Side-chain changes in a nanobody directed at 4a-hydroxytetrahydrobiopterin dehydratase

The target is 4a-hydroxytetrahydrobiopterin dehydratase from Paracoccus.

Target sequence: MNRLTAQKASAGVAQLDGWKVKDDTIMRRIKTRDFAEALRIANLAGEVAEQRNHHPEIRLGWGFCRITFTTHDAGGLTQADLDAAAALDAALAGG

Starting nanobody, numbered sequentially rather than by an antibody scheme: QVQLVETGGGLVQAGGSLRLSCAASGNSIGFWRMGWYRQAPGKQRELVAAIRFLDTTKYADSVQGRFTISRDNAKNAVYLQMNSLTPEDTAVYFCNALNTIATNTAEAQNYWGQGTQVTVSS

Co-folded model of the target and the binder:
């Protein structure tokens, strides 16, 4: 479980859709129509997290859902964070 | 791990309507891309309609405005309402489920029903 350098984290995040590096995390804030849609996206993120055994922090409210990944055991970002974000992007796109 | 069963096919006169149902069991389909495909004799299987996680839809040009795909997550089911049917709509109709959450494979998991015959007479 190898912590990414800031350069590698930025390069990896550039390959994602709507994710930003913030401190030792990557974060995507998804704008939603209402609270129900935000909750549906949170549940999708939960399903992706369980399948990959790599879990985000999720914050949501009316009109948004924010998903944040980091690797606590590594003290920062790892490839697992980038892979989980990519998996969530793919799931949101729906094929 | 997912079984898809289509119902609602049959014989109908041109101009008529049918509603196809696809019941899923073995896993929840609420997050998945669901679709209806059809195959007429001597032709390749073609996409008719698809519905994605947030219920955005896509239709083949030939059915746009006449067919409506919908999803009922509480019943774990997908539907195809077919109106203004013509003989060119005659085909076996297949329900399709694409598990876009399968995280450790190079390919998303794809499931198919056995199909239901729709025959539109003139």
């Amino acid at each position: 479980m190898n912590r990414l350098t800031a350069q590698k984290a930025s390069a990896g995040v550039a390959q994602l859709d709507g994710w930003k590096v913030k401190d030792d995390t990557i974060m995507r804030r998804i704008k939603t129509r209402d609270f129900a849609e935000a909750l549906r996206i949170a549940n999708l993120a939960g399903e992706v997290a369980e399948q990959r055994n790599h879990h985000p922090e999720i914050r949501l409210g009316w009109g948004f859902c924010r998903i944040t990944f980091t690797t606590h055991d590594a003290g920062g970002l790892t490839q697992a964070d980038l892979d989980a974000a990519a998996a969530l992007d793919a799931a949101l796109a729906g094929g | 791990q997912v079984q898809l069963v289509e119902t609602g096919g049959g014989l109908v006169q041109a101009g008529g309507s049918l509603r196809l149902s696809c019941a899923a069991s073995g896993n929840s389909i609420g997050f998945w891309r669901m679709g209806w495909y059809r195959q007429a004799p001597g032709k390749q299987r073609e996409l008719v309609a698809a519905i994605r996680f947030l219920d955005t839809t896509k239709y083949a040009d030939s059915v746009q405005g006449r067919f409506t795909i919908s999803r009922d997550n509480a019943k774990n089911a997908v539907y195809l309402q077919m109106n203004s049917l013509t003989p060119e709509d005659t085909a076996v109709y297949f329900c399709n489920a694409l598990n876009t959450i399968a995280t450790n494979t190079a390919e998303a998991q794809n499931y198919w029903g056995q199909g239901t015959q729709v025959t539109v007479s003139s």

Nothing here rests on binding measurements; every structure and effect is a prediction.

The R52Q/L54I/D55F mutant is predicted to engage the target far less tightly than the starting sequence does. In the parent's CDR2, R52 hydrogen bonds to the backbone of the target's C-terminal A93, G94 and G95, L54 lies against target E37 and I41, and D55 forms a salt bridge with target R40. The mutant has no reliable pose. Removing two charged anchors at once is a plausible cause, though the three changes cannot be separated.

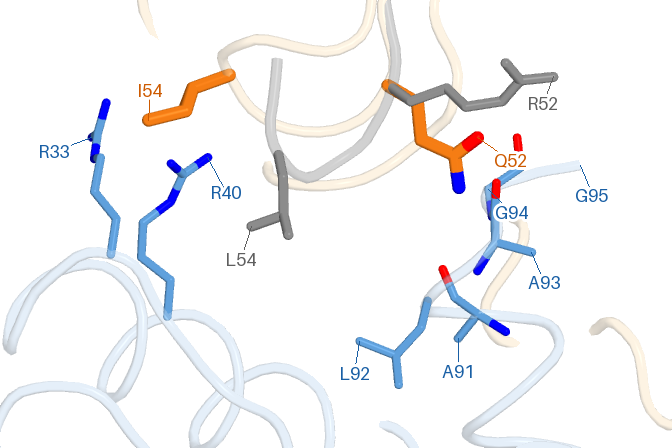
L54I and R52Q overlaid on the parent pose near target R40 and A91 to G95, with old side chains in gray, new ones in orange and target residues in blue. In every panel, a dashed line is a polar contact in that particular model; the discussion ignores those that don't recur across predictions.

The interaction made by the T103S mutant is predicted to lose strength against the parent sequence. T103, in CDR3, rests on the target's R52. Serine keeps the hydroxyl but lacks the methyl group, which may support that contact or the shape of the loop. Its own placement is uncertain.

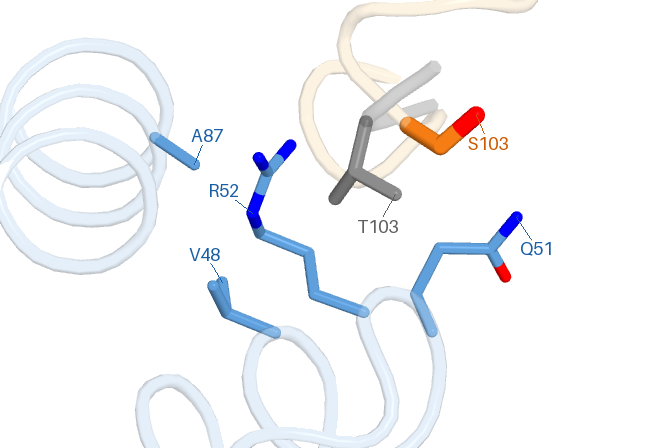
T103S with target V48, Q51, R52 and A87.

For T100F, predicted binding to the target is higher. In CDR3, the threonine touches only target G94, whereas phenylalanine covers both G94 and G95. Glycines leave their backbone exposed, and a flat ring probably suits that surface. Binder L54 also gains contact with target R40, while binder R33 and T103 slip away from target G94 and R52, respectively. This mutant becomes the parent sequence.

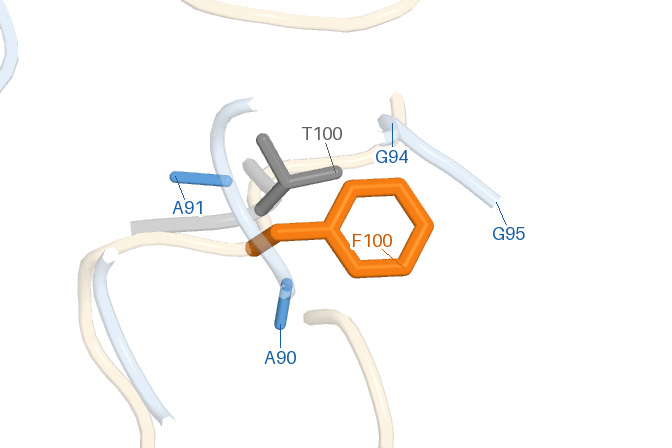
T100F with target A90, A91, G94 and G95.

R33F/F53Q/D55Y is expected to leave the nanobody a much weaker binder. The parent's R33 only grazes target G94, but F53 lies across target R40, I41 and L44, and its backbone hydrogen bonds to R40. No dependable pose emerges for the mutant. A polar glutamine on this largely hydrophobic patch, together with loss of the salt bridge from D55, could account for the result.

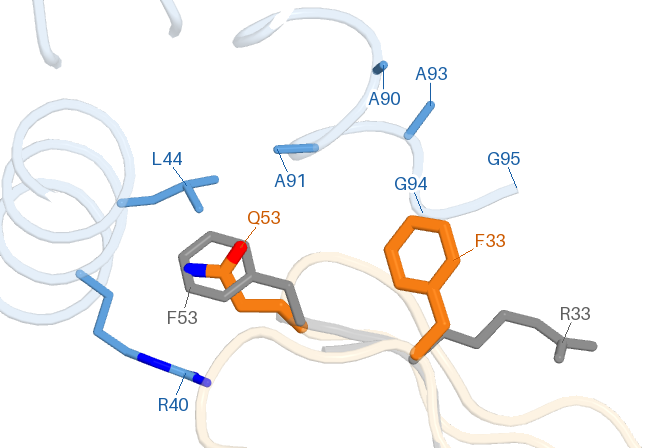
F53Q and R33F overlaid on the parent pose, near target R40, L44 and A93 to G95.

The binder bearing F31Q/F53L/F100I/N104D is modelled as engaging the target far less tightly than the parent does. Three rings go together: F31 from target N43, L44 and E47, F53 from the neighboring patch, and F100 from the terminal glycines. N104 has only a glancing contact with target R52. The combined loss of nonpolar surface is a likely cause, but the mutant cannot be placed with confidence.

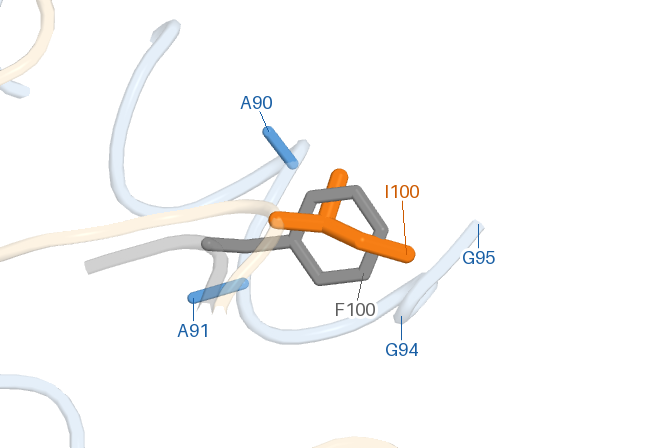
F100I overlaid on the parent pose beside target A90, A91, G94 and G95.

With T103S, now made alongside F100, the predicted interaction loses a great deal of strength. T103 scarcely reaches target R52 in this parent, and the mutant's pose is unresolved, so the contacts do not explain the size of the effect.

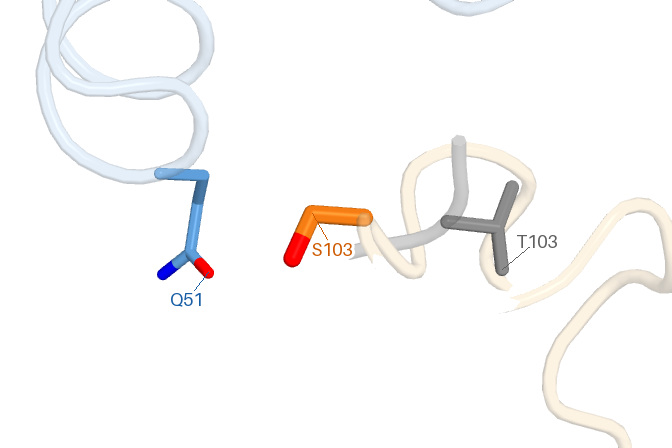
T103S overlaid on the parent pose near target Q51.

For F31I, computed binding is much lower. The parent's CDR1 ring spreads over N43, L44 and E47 on a target helix. Isoleucine is also hydrophobic, but it is smaller and branches close to the backbone, so it may fail to cover that surface from this position. The model offers no trustworthy pose.

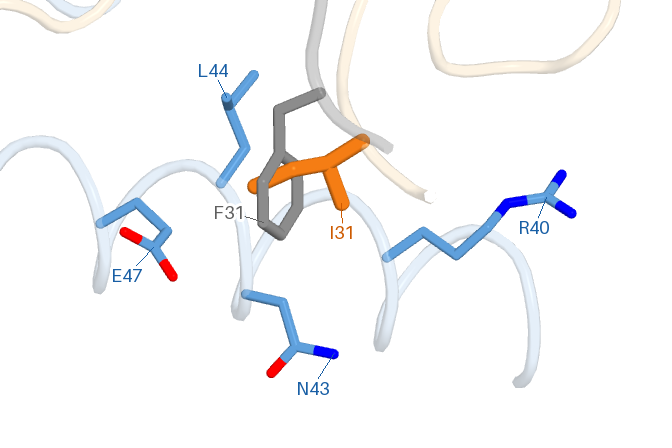
F31I with target R40, N43, L44 and E47.

W32I is predicted to make the nanobody a much weaker binder. W32, also in CDR1, has no persistent contact with the target, and the mutant settles into no clear pose. Any role for the tryptophan in this parent is presumably indirect, perhaps in shaping the loop.

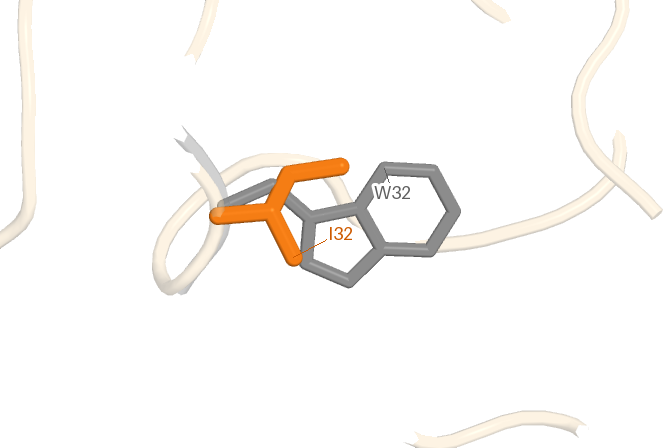
W32I overlaid on the parent pose, with no target residue close enough to draw.

The binder bearing T103Q is expected to engage the target far less tightly than the parent does. A longer, flexible amide replaces a threonine that hardly meets target R52, and no reliable pose results. Both serine and glutamine lack threonine's branch near the backbone, which hints that CDR3 conformation matters in this parent.

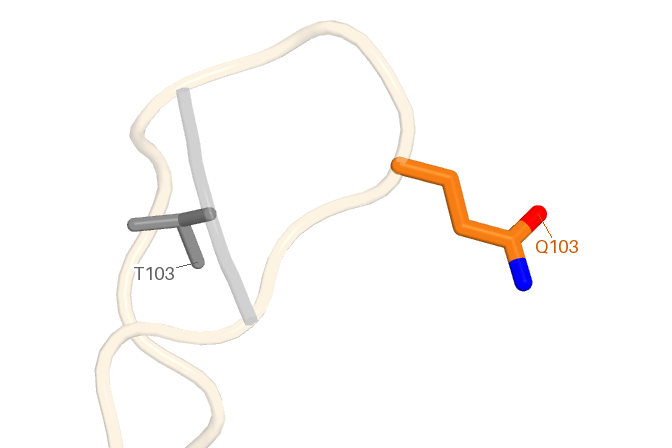
T103Q overlaid on the parent pose, with no target residue within drawing range.

The interaction made by the R33S/L54A/D55E mutant is predicted to lose much of the parent's strength. Binder R33 is marginal at the interface, but L54 contacts target E37, R40 and I41, a span that alanine is unlikely to cover. Glutamate keeps the charge of D55 while extending its reach, which might disturb the pairing with target R40. With no firm pose, the cause stays open.

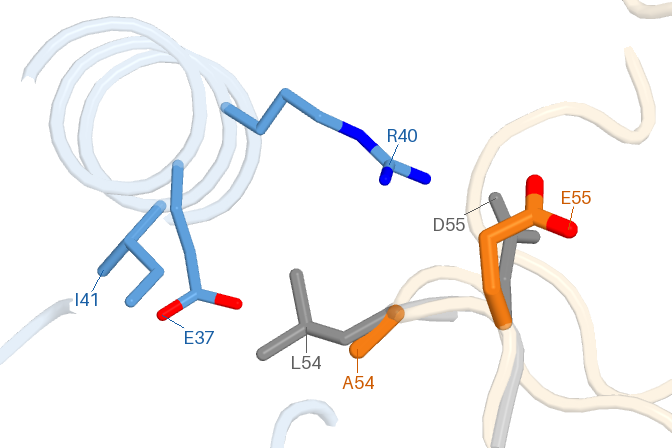
L54A and D55E overlaid on the parent pose near target E37, R40 and I41.

For G30L/F31I/W32I/A106P, predicted binding is higher, and the pose shifts. L30 supplies a side chain where glycine had none and takes over target L44 and E47 from position 31, whose isoleucine has no steady contact. I32 now reaches target A91 and G94, and P106 in CDR3 meets target A87. Binder L54 trades target R40 for L92, D55 gives up its salt bridge to R40 and lies against target R33, and F100 loses its contact with G94.

F31I and W32I each lower predicted binding sharply on their own, so their effect depends on context. L30 may compensate for the missing ring, although no mutant isolates it. All four changes pass into the parent sequence.

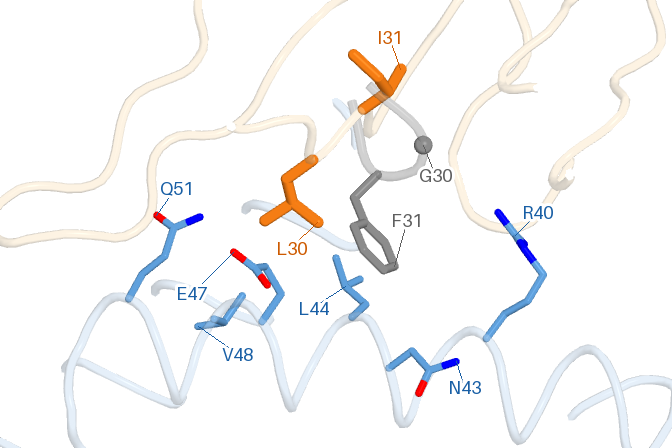
F31I and G30L with target R40, N43, L44, E47, V48 and Q51.

L30F/I32F/I101H is expected to leave a much weaker binder. The parent's L30 fits against target L44 and E47, and I32 against A91 and G94, while I101 only brushes Q51. Two rigid rings may be too bulky where aliphatic side chains fit, but the pose is uncertain and the histidine could also contribute.

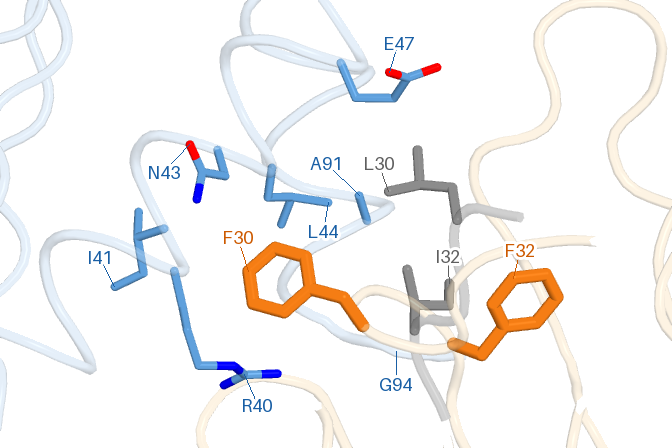
L30F and I32F overlaid on the parent pose, near target L44, E47, A91 and G94.

The binder bearing S28T is predicted to engage the target more tightly than the parent does. Neither residue at this CDR1 position holds a steady contact, but the adjacent I29 gains one with target E47. The added methyl group may act by adjusting the loop. T28 is carried forward.

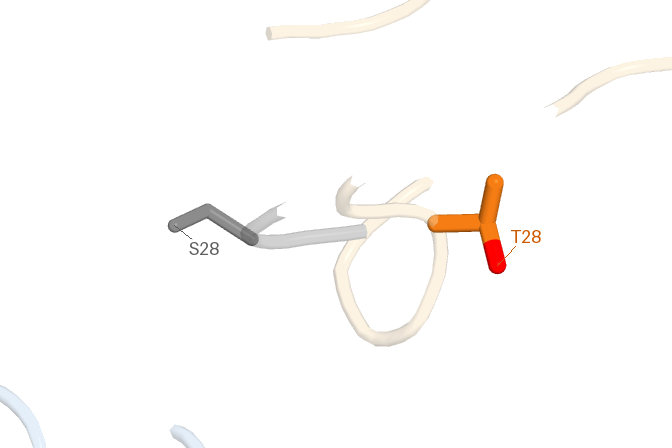
S28T with the old binder overlaid on the new pose and no target residue close enough to draw.

The interaction made by the R52T/F53M/L98R mutant is computed to gain strength over the parent, and the pose shifts again. Binder R52 had hydrogen bonded to the backbone of target A93 and touched G94; T52 simply rests on A93. At the base of CDR3, R98 hydrogen bonds to the backbone of G94 and G95, which leucine only skimmed. An arginine thus still holds the target's tail, from a different loop. M53 keeps the contacts of F53 with target R40, I41 and L44, but loses L92 and the backbone hydrogen bond to R40.

The backbone of binder I31 now bonds to target R40, I32 adds target L44, and binder R33 regains G94. Binder I29 leaves target E47, L54 leaves I41, and D55 escapes the like charge of E37. The gain cannot be assigned to one change, and all three enter the parent sequence.

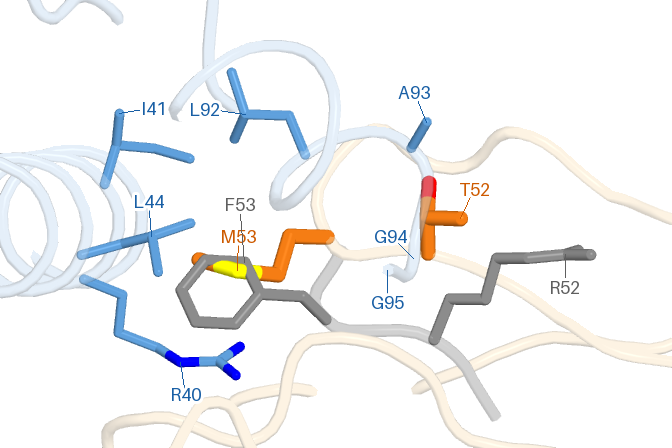
F53M and R52T with target R40, I41, L44 and L92 to G95.

For T28D/I32S/R98S/F100Y, predicted binding is much lower. T28 is only at the edge of target R40, but the other positions are central. Serines remove the nonpolar bulk of I32 and the arginine that bonds to the tail. F100 by now sits among target L44, E47, V48, Q51 and A91, where a tyrosine hydroxyl might be hard to accommodate. Any of these could matter, and the mutant's pose is unreliable.

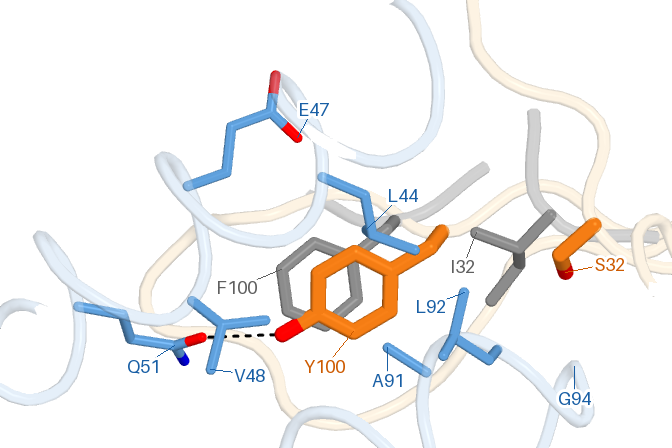
F100Y and I32S with target L44, E47, V48, Q51, A91, L92 and G94.

T103S in this parent is predicted to leave an about equally good binder. T103 no longer has a steady target contact. The backbone of S103 hydrogen bonds to target Q51 and binder A102 picks up target E47, without evident benefit. The earlier sensitivity of this position seems to belong to the earlier poses. The parent is retained.

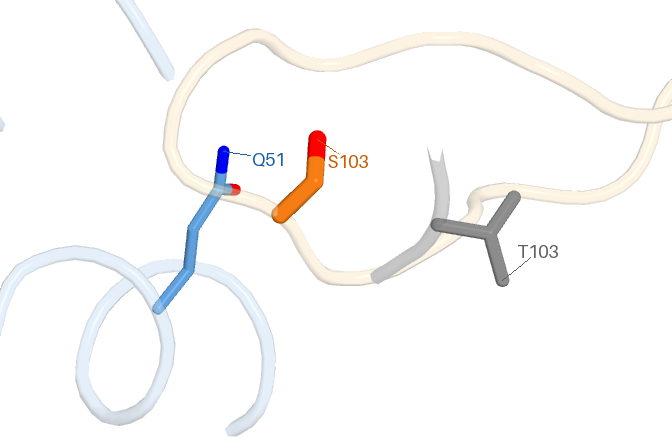
T103S near target Q51, with the old binder overlaid on the new pose.

The binder bearing T56K is expected to engage the target about as tightly as the parent does. Neither side chain at this CDR2 position has a lasting target contact. A hydrogen bond from framework N73 to target E37 disappears at no apparent cost. The change is not kept.

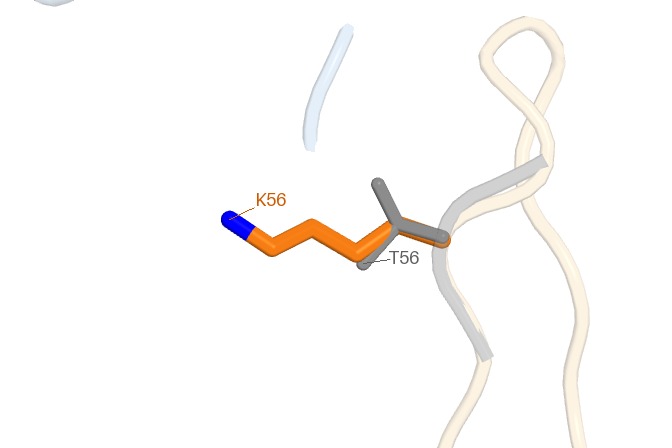
T56K, with no target residue close enough to draw.

The interaction made by the T56K/A102S/T103S mutant is predicted to keep roughly the strength of the parent. Positions 56 and 103 stay clear of the target. A102 lies against target Q51, whereas S102 only skirts E47 and Q51, suggesting a tolerant edge of the interface. The parent stands.

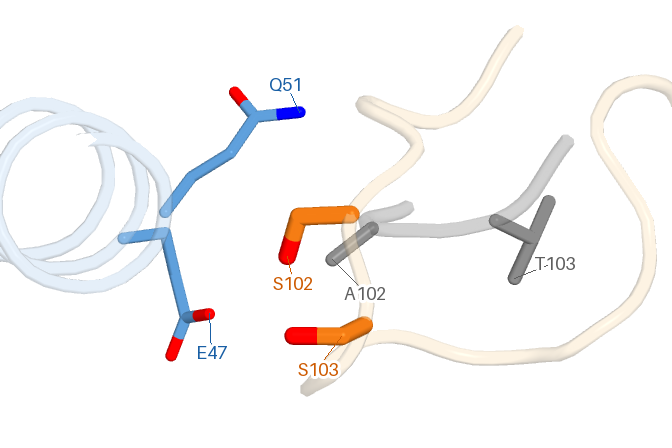
A102S and T103S with target E47 and Q51.

For N99R, computed binding is essentially steady. Although position 99 lies between the contact residues R98 and F100, neither asparagine nor arginine engages the target consistently, so the new charge appears to find no partner there. N99 stays.

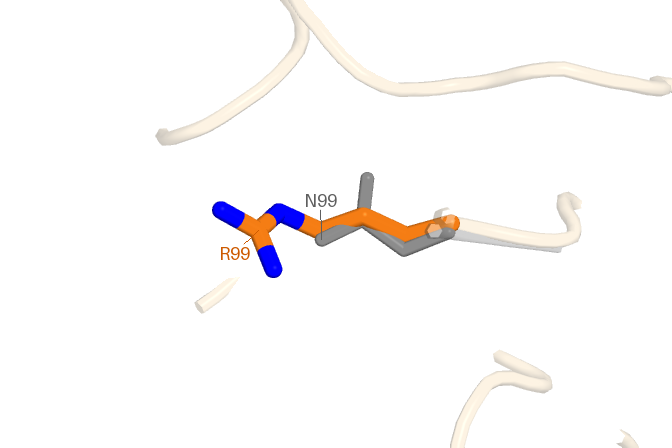
N99R, with no target residue within drawing range.

The best design carries S28T/G30L/F31I/W32I/R52T/F53M/L98R/T100F/A106P. It is predicted to bind far better than the starting nanobody, with a confidently modelled interface.

Final sequence: QVQLVETGGGLVQAGGSLRLSCAASGNTILIIRMGWYRQAPGKQRELVAAITMLDTTKYADSVQGRFTISRDNAKNAVYLQMNSLTPEDTAVYFCNARNFIATNTPEAQNYWGQGTQVTVSS

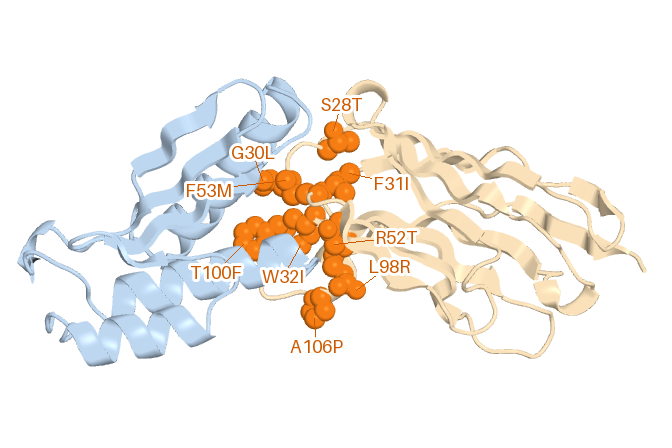
The final complex, with the target in pale blue, the binder in pale orange and side chains that differ from the start as orange spheres.

The predictions favor a binder that covers the helical surface around target L44 with nonpolar side chains. L30, I32, M53 and F100 all converge on that residue. Aliphatic side chains suit binder positions 30 and 32, methionine at 53 extends to target R40 and I41, and phenylalanine at 100 spans V48, Q51 and A91. Binder L54 adds target L92.

Around this patch, the models favor polar anchors. An arginine bonds to the target's C-terminal backbone, from position 52 at first and from 98 in the final design, and threonine is preferred to serine at 28, apparently for the loop's sake. The backbone of I31 bonds to target R40, and D55 pairs with target R33. The framework takes part too: R71 forms a salt bridge with target E37, despite lying near the like charges of target R33 and R40, and N73 hydrogen bonds to E37 and R40.

The predictions disfavor combinations that put small or polar residues on the hydrophobic patch, place rings at both 30 and 32, or remove the tail-binding arginine without a replacement. In the final pose, the changes tried at 56, 99, 102 and 103 make little difference. Those at 31, 32 and 103 show that a substitution predicted to be costly in one parent can be tolerated once its neighbors and the pose change.